# Side-chain replacements in a minibinder for a bacterial demethylmenaquinone methyltransferase

The surface of bacterial demethylmenaquinone methyltransferase covered by the binder comprised an exposed strand edge, a neighbouring helical stretch bearing arginines, and a loop containing prolines and phenylalanines. The 68-residue minibinder met it mainly with its first strand and its helix. All structures and effects on binding described here were predicted by computation, not measured.

Target sequence: MLASSSIQRMFQYLAPRYDLWNHLASCCLDDYWRRTAIGLIPPGSRVLDLCTGTGELALKMLPRLGPKGQVVGLDFASNMLAVASRKTRPLSRATQASAAYVLGDAVALPFPENTFDCLINGFAMRNMLPAADRVLDEMWRVLRPEGRLIILDICWPQSALLARLYRWYLRWIIPVQARLLYRSGQPFRYLRESILEFPPPQEFCARLAAHGFGDVAFMPLSAGISGIFTGIKHQRRAPCRA

Starting design: MSRRYEVFIDGRRFLIEDRRRRRRRGDTVRVRDLDNGDVIIFVTRNFNLIDFIDRLYRRLRRRRRRRR

Backbone model:
């Protein structure tokens, strides 16, 4: 299992224009996908935004969280957290929702067990696949009983036609956009490879269930180009004598 | 052994150092504002990073609201 320092350096390179790149790469559907995932968060919740990046999910959830709510964003890229903290400050003040960002590693979260009402992870799970089992165990650990897991990420369309069109788009359109914005193809090559390696939704749901999440579900978005995985940490009573 | 946590709130950086039982000085947690160097020391038996984030958040918003 490799936690690569080159991956960390790549995300630090991306931070100055990361939001613009994501908007261009998704044809601006990413805001719709994020708002849909945020709608699953109970208002007034304590939420962990795992791998928060520049804080796009954290920013968008502040009105829903309100004065009783809190988002804690975690990422291993300190320059992204600096952006997230500055970007979310005005709306955090206006909504009175608490926003804070913690430098850390998803495989070893610096929080006690049973801390968060909800955990959301946006567009980052594909980057953590080599360590996914450890990350999922930490996600389960820090969620409180009956807490909700929400994972939003890029998925393969199930239609063969749409999958072919999507592969064509990734092959021909996205690299041009990357070169225009960053004058380099390196961020695109990593993104393309991580999308192509993400497991089918049924396989990932089974993986969530294997890590102790109940009521696991998948909601495809935009014809399956992205989707939302949900799960719940059910309270386990004293076990039946098995 | 002491643990260090870097936290960002309202565009400011803080270092939270869990120094409990490190030097026989009792159970202390040290919070340093990395932008201006101010230090706050808390005496506590239990460390919970979320509790200290909540304390820092309230402290920052209380000062801003009073308008010095």
């Amino acid at each position: 299992m490799l936690a690569s320092s080159s991956i960390q350096r790549m995300f630090q390179y991306l931070a100055p224009r990361y939001d613009l790149w994501n908007h261009l790469a998704s044809c601006c559907l990413d805001d719709y996908w994020r708002r849909t995932a945020i709608g699953l968060i109970p208002p007034g919740s304590r939420v962990l935004d795992l791998c928060t990046g520049t804080g796009e999910l954290a920013l968008k959830m502040l009105p829903r969280l309100g004065p009783k709510g809190q988002v804690v964003g975690l990422d291993f890229a300190s320059n992204m957290l600096a952006v997230a903290s500055r970007k979310t400050r005005p709306l955090s003040r206006a909504t009175q929702a608490s926003a804070a960002y913690v430098l850390g590693d998803a495989v070893a979260l610096p929080f006690p067990e049973n801390t968060f009402d909800c955990l959301i992870n946006g567009f980052a799970m594909r980057n953590m696949l080599p360590a996914a089992d450890r990350v999922l165990d930490e996600m389960w650990r820090v969620l409180r009983p009956e807490g909700r897991l929400i994972i939003l990420d890029i998925c393969w369309p199930q239609s063969a036609l749409l999958a072919r069109l999507y592969r064509w788009y990734l092959r021909w359109i996205i690299p041009v956009q990357a070169r225009l914005l960053y004058r380099s193809g390196q961020p695109f090559r990593y993104l393309r490879e991580s999308i192509l390696e993400f497991p089918p939704p049924q396989e990932f749901c089974a993986r969530l269930a294997a890590h102790g999440f109940g009521d696991v579900a998948f909601m495809p978005l935009s014809a399956g180009i992205s989707g939302i995985f949900t799960g719940i940490k059910h309270q386990r009573r004293a076990p039946c004598r098995a | 052994m002491s643990r260090r946590y870097e936290v960002f709130i309202d565009g400011r950086r803080f270092l939270i150092e869990d120094r409990r039982r490190r030097r026989r000085r009792g159970d202390t947690v040290r919070v340093r504002d990395l932008d201006n160097g101010d230090v706050i020391i808390f005496v506590t038996r239990n460390f919970n990073l979320i509790d200290f984030i909540d304390r820092l958040y309230r402290r920052l918003r209380r000062r801003r609201r009073r308008r010095r």

Each trial made one or more replacements in the binder and was compared with the current lead, initially the starting design.

## 1. Tyr57Gln

Tyr57Gln left the modelled interface about as good as before, and the current lead was retained. On the binder's helix, the tyrosine had rested against target Ser98, whereas glutamine hydrogen-bonded to target Gln70 and the Ala99 backbone. Binder Arg61 also lost contact with target Ser92 and Arg93, so gains and losses may have cancelled.

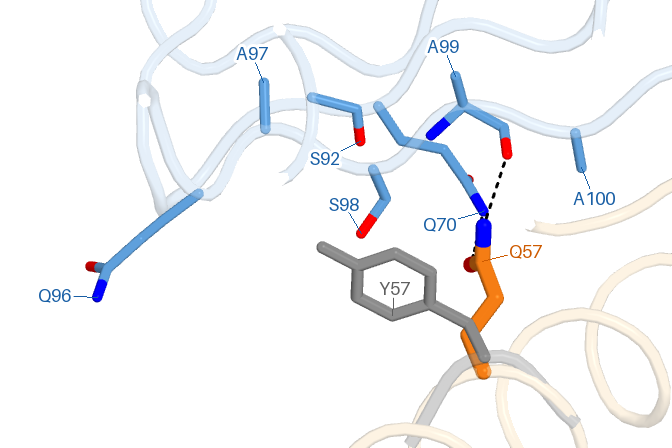
Tyr57Gln near target Gln70, Ser98 and Ala99, with the old side chain in gray, the new one in orange and target residues in blue. In every panel, a dashed line is a polar contact in that particular model; the discussion ignores those that don't recur across predictions.

## 2. Tyr57Phe

With Tyr57Phe, predicted binding was essentially unchanged, and the replacement was not kept. Phenylalanine lay against target Ser98 as tyrosine had, suggesting that the hydroxyl contributed little.

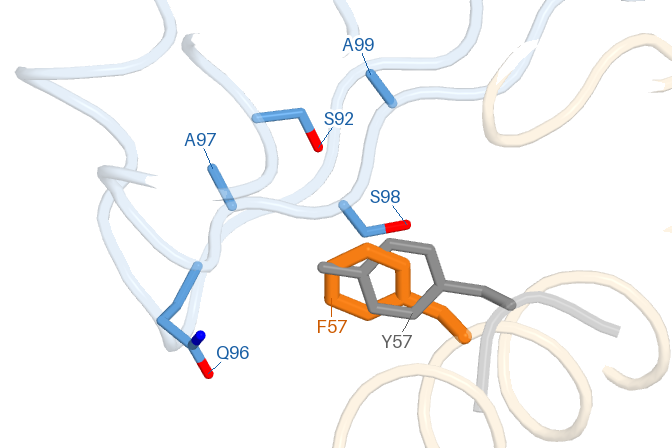
Tyr57Phe beside target Ala97, Ser98 and Ala99.

## 3. Leu49Asn

The modelled interface deteriorated sharply with Leu49Asn, which was discarded. This helix leucine had nestled against target Val102, Pro110 and Phe111. Asparagine offered only a hydrogen bond to the Pro110 backbone, probably poor compensation for uncovering a hydrophobic patch. Binder Asp54 also lost its links to target Arg46 and Gln70, with binder Asp51 taking over the salt bridge to Arg46.

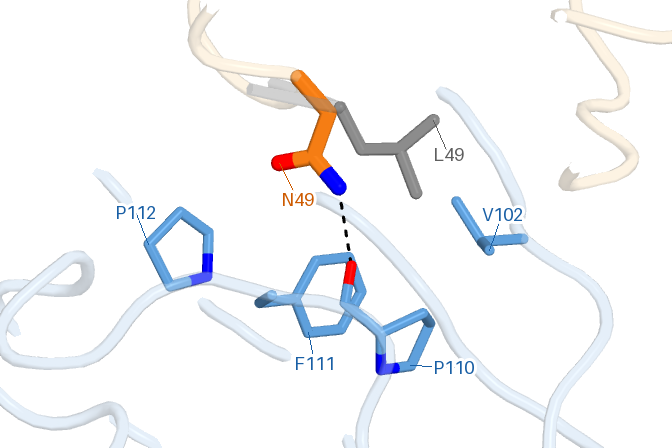
Leu49Asn among target Val102, Pro110, Phe111 and Pro112.

## 4. Ile50Trp

Ile50Trp was predicted to bind worse and was set aside. From the helix, isoleucine had contacted target Arg46, Phe111 and Phe116. Tryptophan reached further, to Gln70, Val72 and Thr115, but left Phe111. Its bulk may have displaced its neighbours, since binder Leu49 parted from target Val102 and binder Asp54 lost its salt bridge.

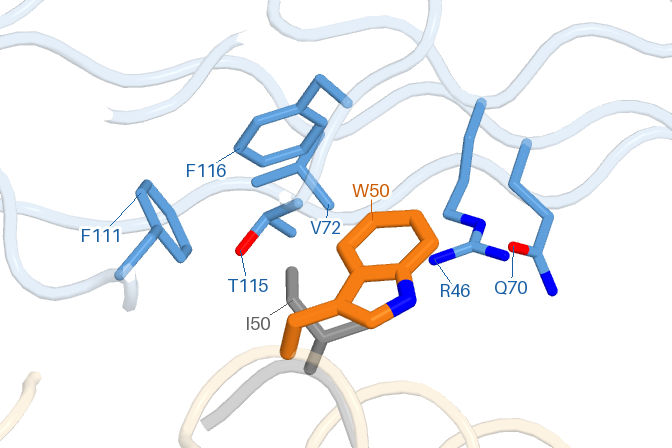
Ile50Trp with target Arg46, Gln70, Val72, Phe111, Thr115 and Phe116.

## 5. Leu49Phe

Leu49Phe caused the modelled interface to deteriorate, so the current lead stood. The ring kept leucine's contacts with target Val102 and Phe111 but missed Pro110, and the salt bridge to target Arg46 again passed from binder Asp54 to Asp51. Since the loss was smaller than with asparagine, this site appeared to select for both hydrophobicity and shape.

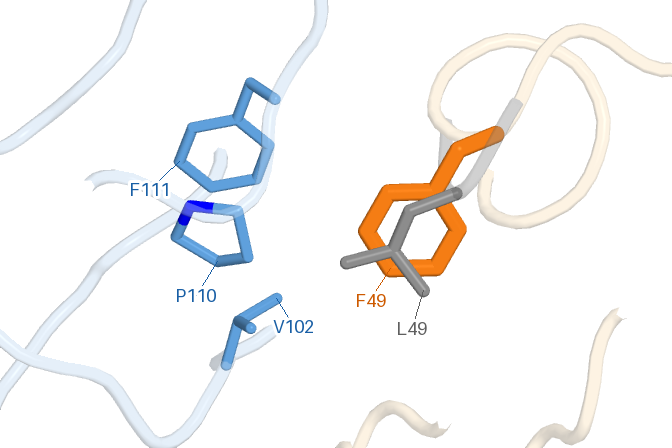
Leu49Phe facing target Val102, Pro110 and Phe111.

## 6. Leu49Phe + Arg64Gln

The pair Leu49Phe + Arg64Gln was predicted to bind far worse and was dropped. Phe49 again missed target Pro110. Further along the binder's helix, Arg64 had lain against target Arg93 and near Arg89, despite their shared charge, and glutamine instead hydrogen-bonded to Arg93. That seemingly favourable exchange did not explain why the pair fared worse than Leu49Phe alone.

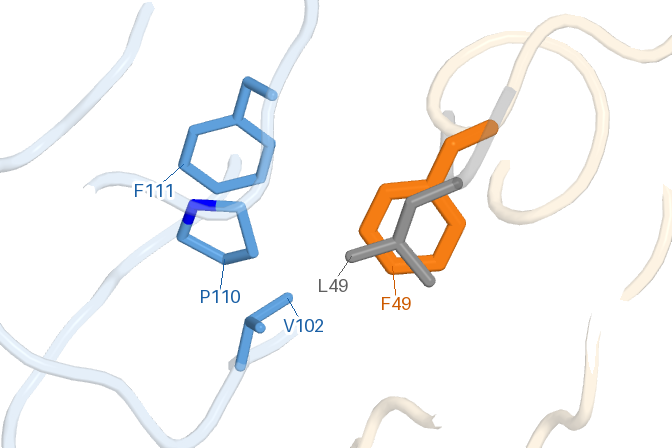
Leu49Phe, from the paired replacement, with target Val102, Pro110 and Phe111.

## 7. Glu6Leu

Glu6Leu improved the modelled interface, and this design became the current lead. In the binder's first strand, both residues paired with target Leu103 through backbone hydrogen bonding and lay against it. The contacts themselves were thus unchanged, but leucine plausibly suited a nonpolar neighbour better than a carboxylate, which is costly to shield from water.

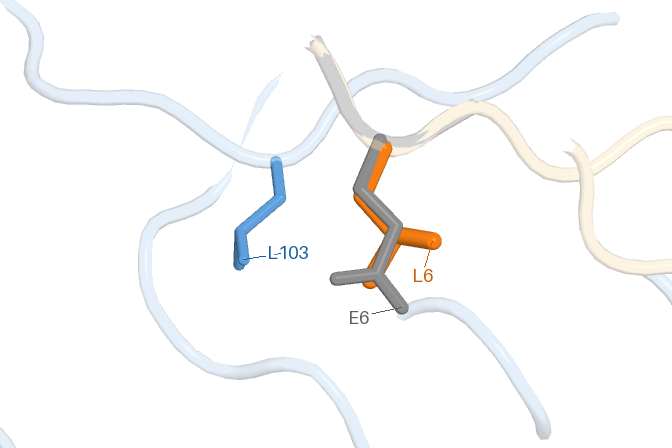
Glu6Leu next to target Leu103.

## 8. Asp54Leu

Predicted binding was worse with Asp54Leu, which was not adopted. The helix aspartate had formed a salt bridge with target Arg46 and a hydrogen bond with Gln70. Leucine could form neither and only grazed Gln70 and Ser98. Binder Asp51 paired with Arg46 instead, apparently an inadequate substitute.

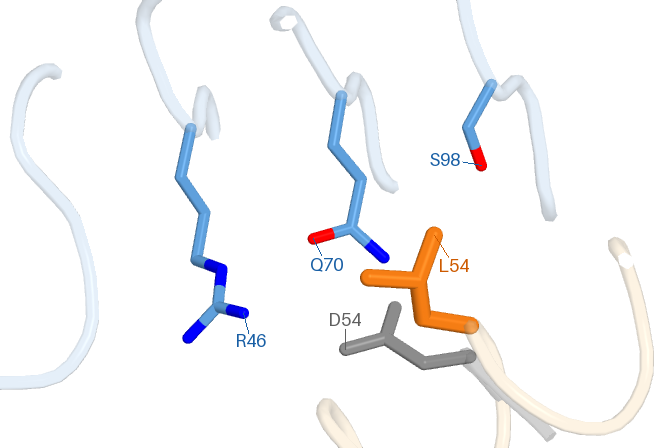
Asp54Leu near target Arg46, Gln70 and Ser98.

## 9. Phe8Leu + Leu49Phe

Under Phe8Leu + Leu49Phe, the modelled interface deteriorated markedly, and neither replacement was kept. Phe8, on the binder's first strand, had pressed against target Leu81, Ala82 and Tyr101. Leucine preserved the backbone pairing with Tyr101 but traded the packing against it for Ser85. Phe49 touched only target Phe111, and binder Asp54 lost its original partners. Leu49Phe had already been unfavourable alone, so the share due to Phe8Leu was uncertain.

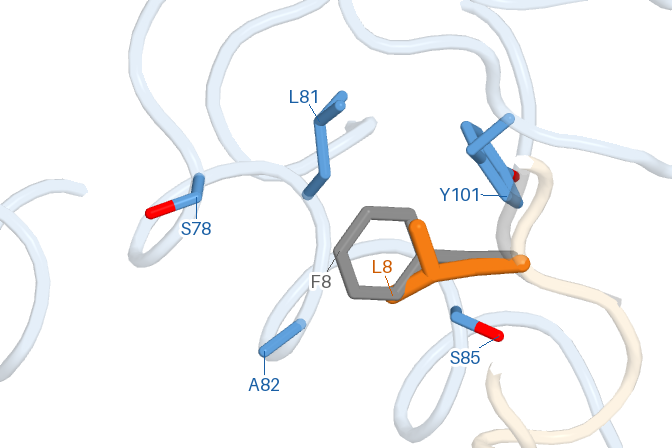
Phe8Leu with target Leu81, Ala82, Ser85 and Tyr101.

## 10. Ile9Val + Arg61Ala

Ile9Val + Arg61Ala made no appreciable difference to predicted binding and was not carried forward. In the strand, valine merely brushed target Ala99 and Ala100, where isoleucine had packed against Ala100. In the helix, alanine gave up arginine's hydrogen bond to target Ser92 and its like-charge contact with Arg93. Either these contacts mattered little, or relief of repulsion offset their loss.

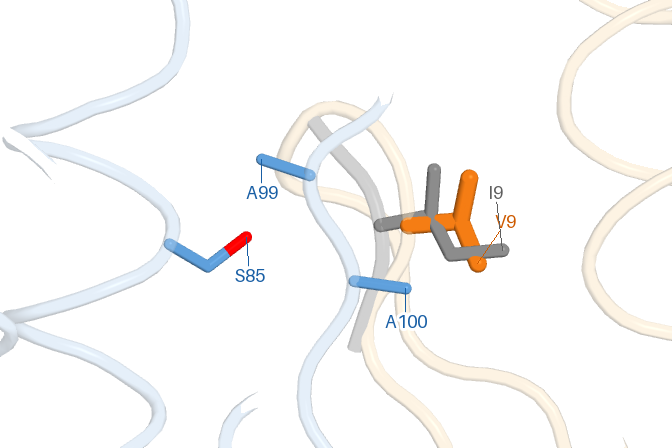
Ile9Val near target Ser85, Ala99 and Ala100.

## 11. Phe8Ala + Arg63Trp

The design carrying Phe8Ala + Arg63Trp was predicted to bind much worse and was discarded. Alanine maintained the backbone pairing with target Tyr101 but lost all packing against Leu81, Ala82 and Tyr101. Helix position 63 had no stable target contact with either side chain. Removal of the ring was therefore the likelier cause, although the replacements were not separated.

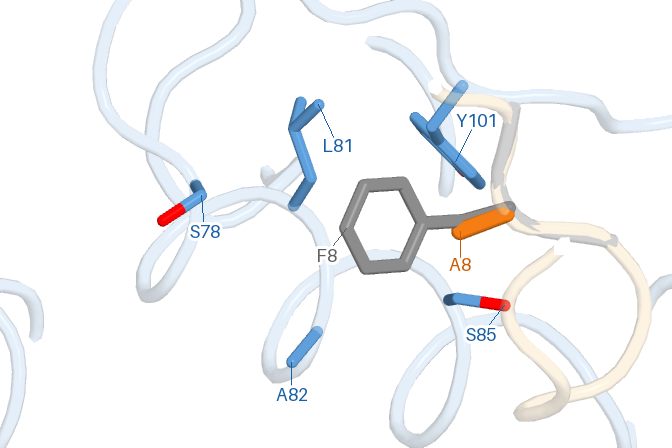
Phe8Ala opposite target Leu81, Ala82 and Tyr101.

## 12. Phe8Asn

With Phe8Asn the modelled interface deteriorated, leaving the current lead in place. Asparagine retained the backbone pairing and touched target Leu81, but no longer packed against Ala82 or Tyr101. This single replacement suggested that strand pairing needed the support of a large nonpolar side chain.

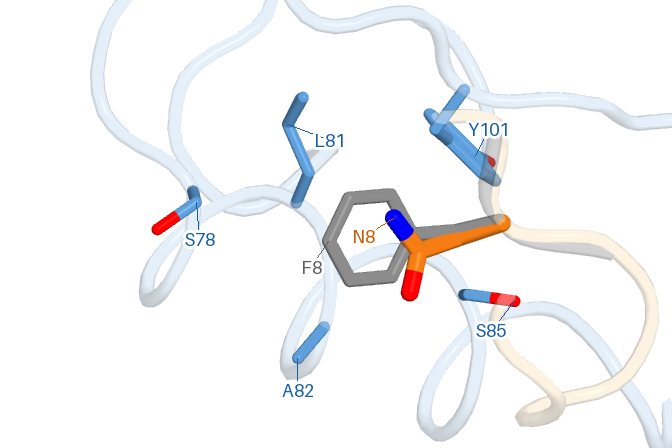
Phe8Asn alongside target Leu81, Ala82 and Tyr101.

## 13. Tyr57Gln

Tyr57Gln, now on the Leu6 background, again left predicted binding about level and was not retained. Glutamine once more exchanged contact with target Ser98 for hydrogen bonds to Gln70 and the Ala99 backbone, while binder Arg61 moved from target Ser92 and Arg93 to Ser98. The position seemed to accept aromatic and polar residues alike.

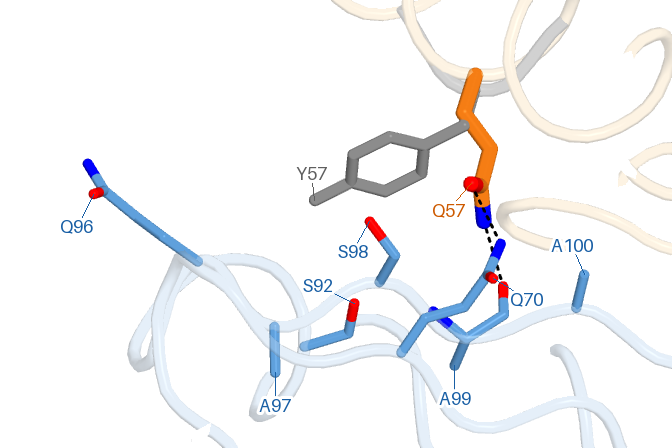
Tyr57Gln with target Gln70, Ser92, Ser98 and Ala99.

## 14. Asn48Ile

Asn48Ile was predicted to bind worse and was dropped. Both residues, in the loop preceding the binder's helix, touched target Pro112. However, binder Leu49 lost target Val102 and Phe111, and binder Asp54 ceded its salt bridge to Asp51. Asparagine often stabilises the start of a helix, so a branched nonpolar residue may have altered how the helix sat.

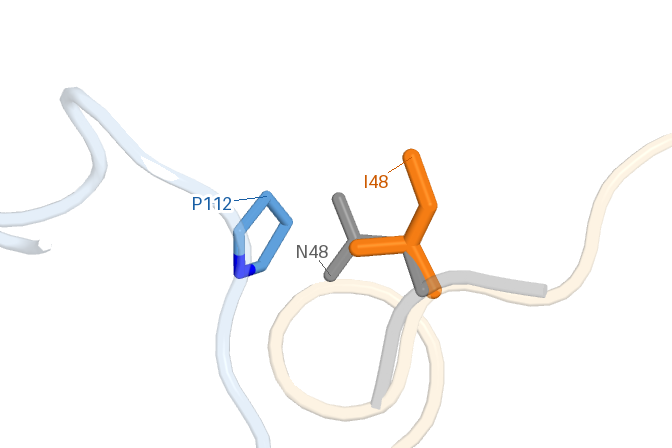
Asn48Ile beside target Pro112.

## 15. Asp10Leu

The modelled interface held roughly steady with Asp10Leu, and the current lead remained. From the loop after the first strand, aspartate had made backbone hydrogen bonds to target Ser85 and Arg89 and a salt bridge with Arg93. Leucine instead lay against both arginines, whose aliphatic stems may have supplied compensating packing.

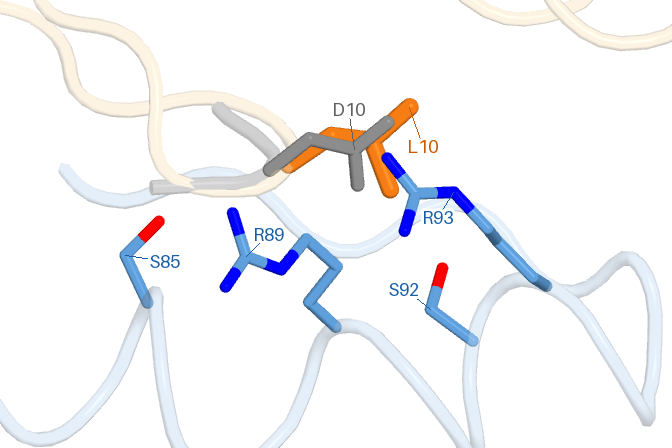
Asp10Leu near target Ser85, Arg89 and Arg93.

## 16. Phe52Ile + Arg67Ala

Phe52Ile + Arg67Ala was predicted to bind better and became the current lead. Neither helix position made lasting contact with the target before or after, so direct contacts did not explain the gain. Altered packing within the binder or less crowding of its positive charges might have contributed, but neither replacement could be credited individually.

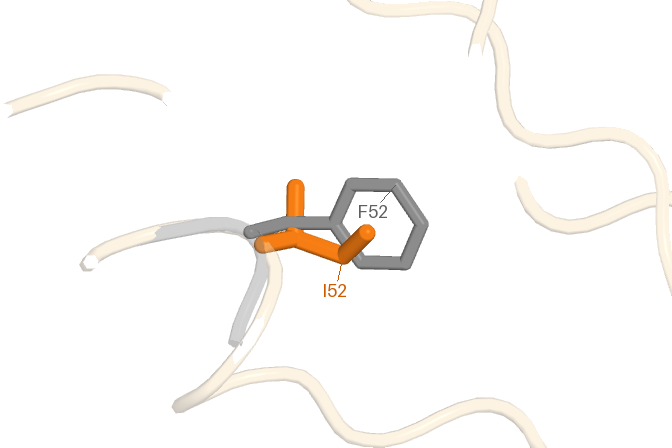
Phe52Ile, with no target residue close enough to be drawn.

## 17. Asp10Glu

Asp10Glu brought no real change in predicted binding and was not adopted. Glutamate kept the backbone hydrogen bond to target Ser85, the packing on Arg89 and the salt bridge with Arg93, and added a backbone hydrogen bond to Arg89. Together with the leucine result, this suggested a tolerant position.

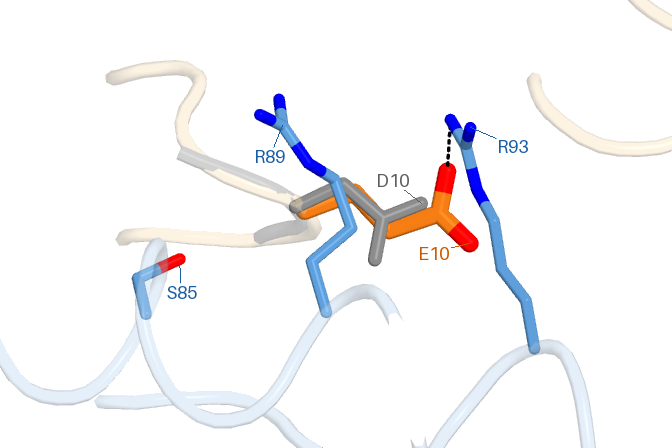
Asp10Glu with target Ser85, Arg89 and Arg93.

## The final design and what the target favoured

The best design, from trial 16, carried Glu6Leu + Phe52Ile + Arg67Ala. It was predicted to bind better than the starting design, and its interface was modelled with confidence.

Final design: MSRRYLVFIDGRRFLIEDRRRRRRRGDTVRVRDLDNGDVIIFVTRNFNLIDIIDRLYRRLRRRRRRAR

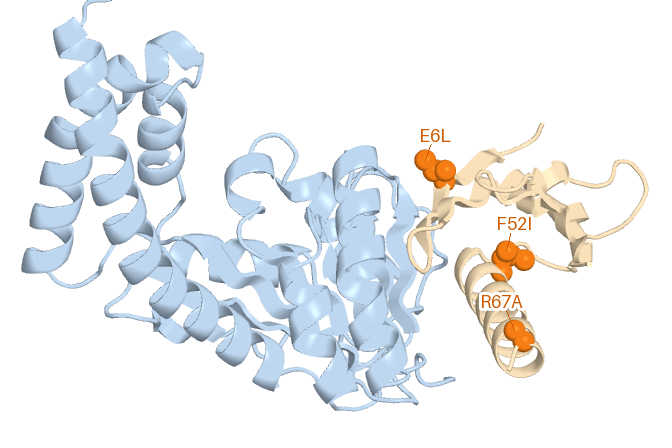
The whole final complex, with the target in pale blue, the binder in pale orange and side chains differing from the start as orange spheres.

The predictions favoured a binder strand paired with target Tyr101 and Leu103, presenting leucine at position 6 and phenylalanine at position 8, with the ring against target Leu81, Ala82 and Tyr101. On the helix, they favoured medium-sized aliphatic residues: Leu49 on target Val102, Pro110 and Phe111, and Ile50 against Arg46, Phe111 and Phe116. Binder Asn48 was best kept ahead of them, as was Asp54, whose carboxylate met target Arg46 and Gln70. Binder positions 10 and 57 tolerated varied chemistry, and positions 9 and 61 accepted smaller residues together.

The predictions argued against small or polar residues at position 8, asparagine or phenylalanine at 49, tryptophan at 50, isoleucine at 48 and leucine at 54. Every variant that lost the salt bridge between binder Asp54 and target Arg46 was predicted to bind worse, even when Asp51 took its place.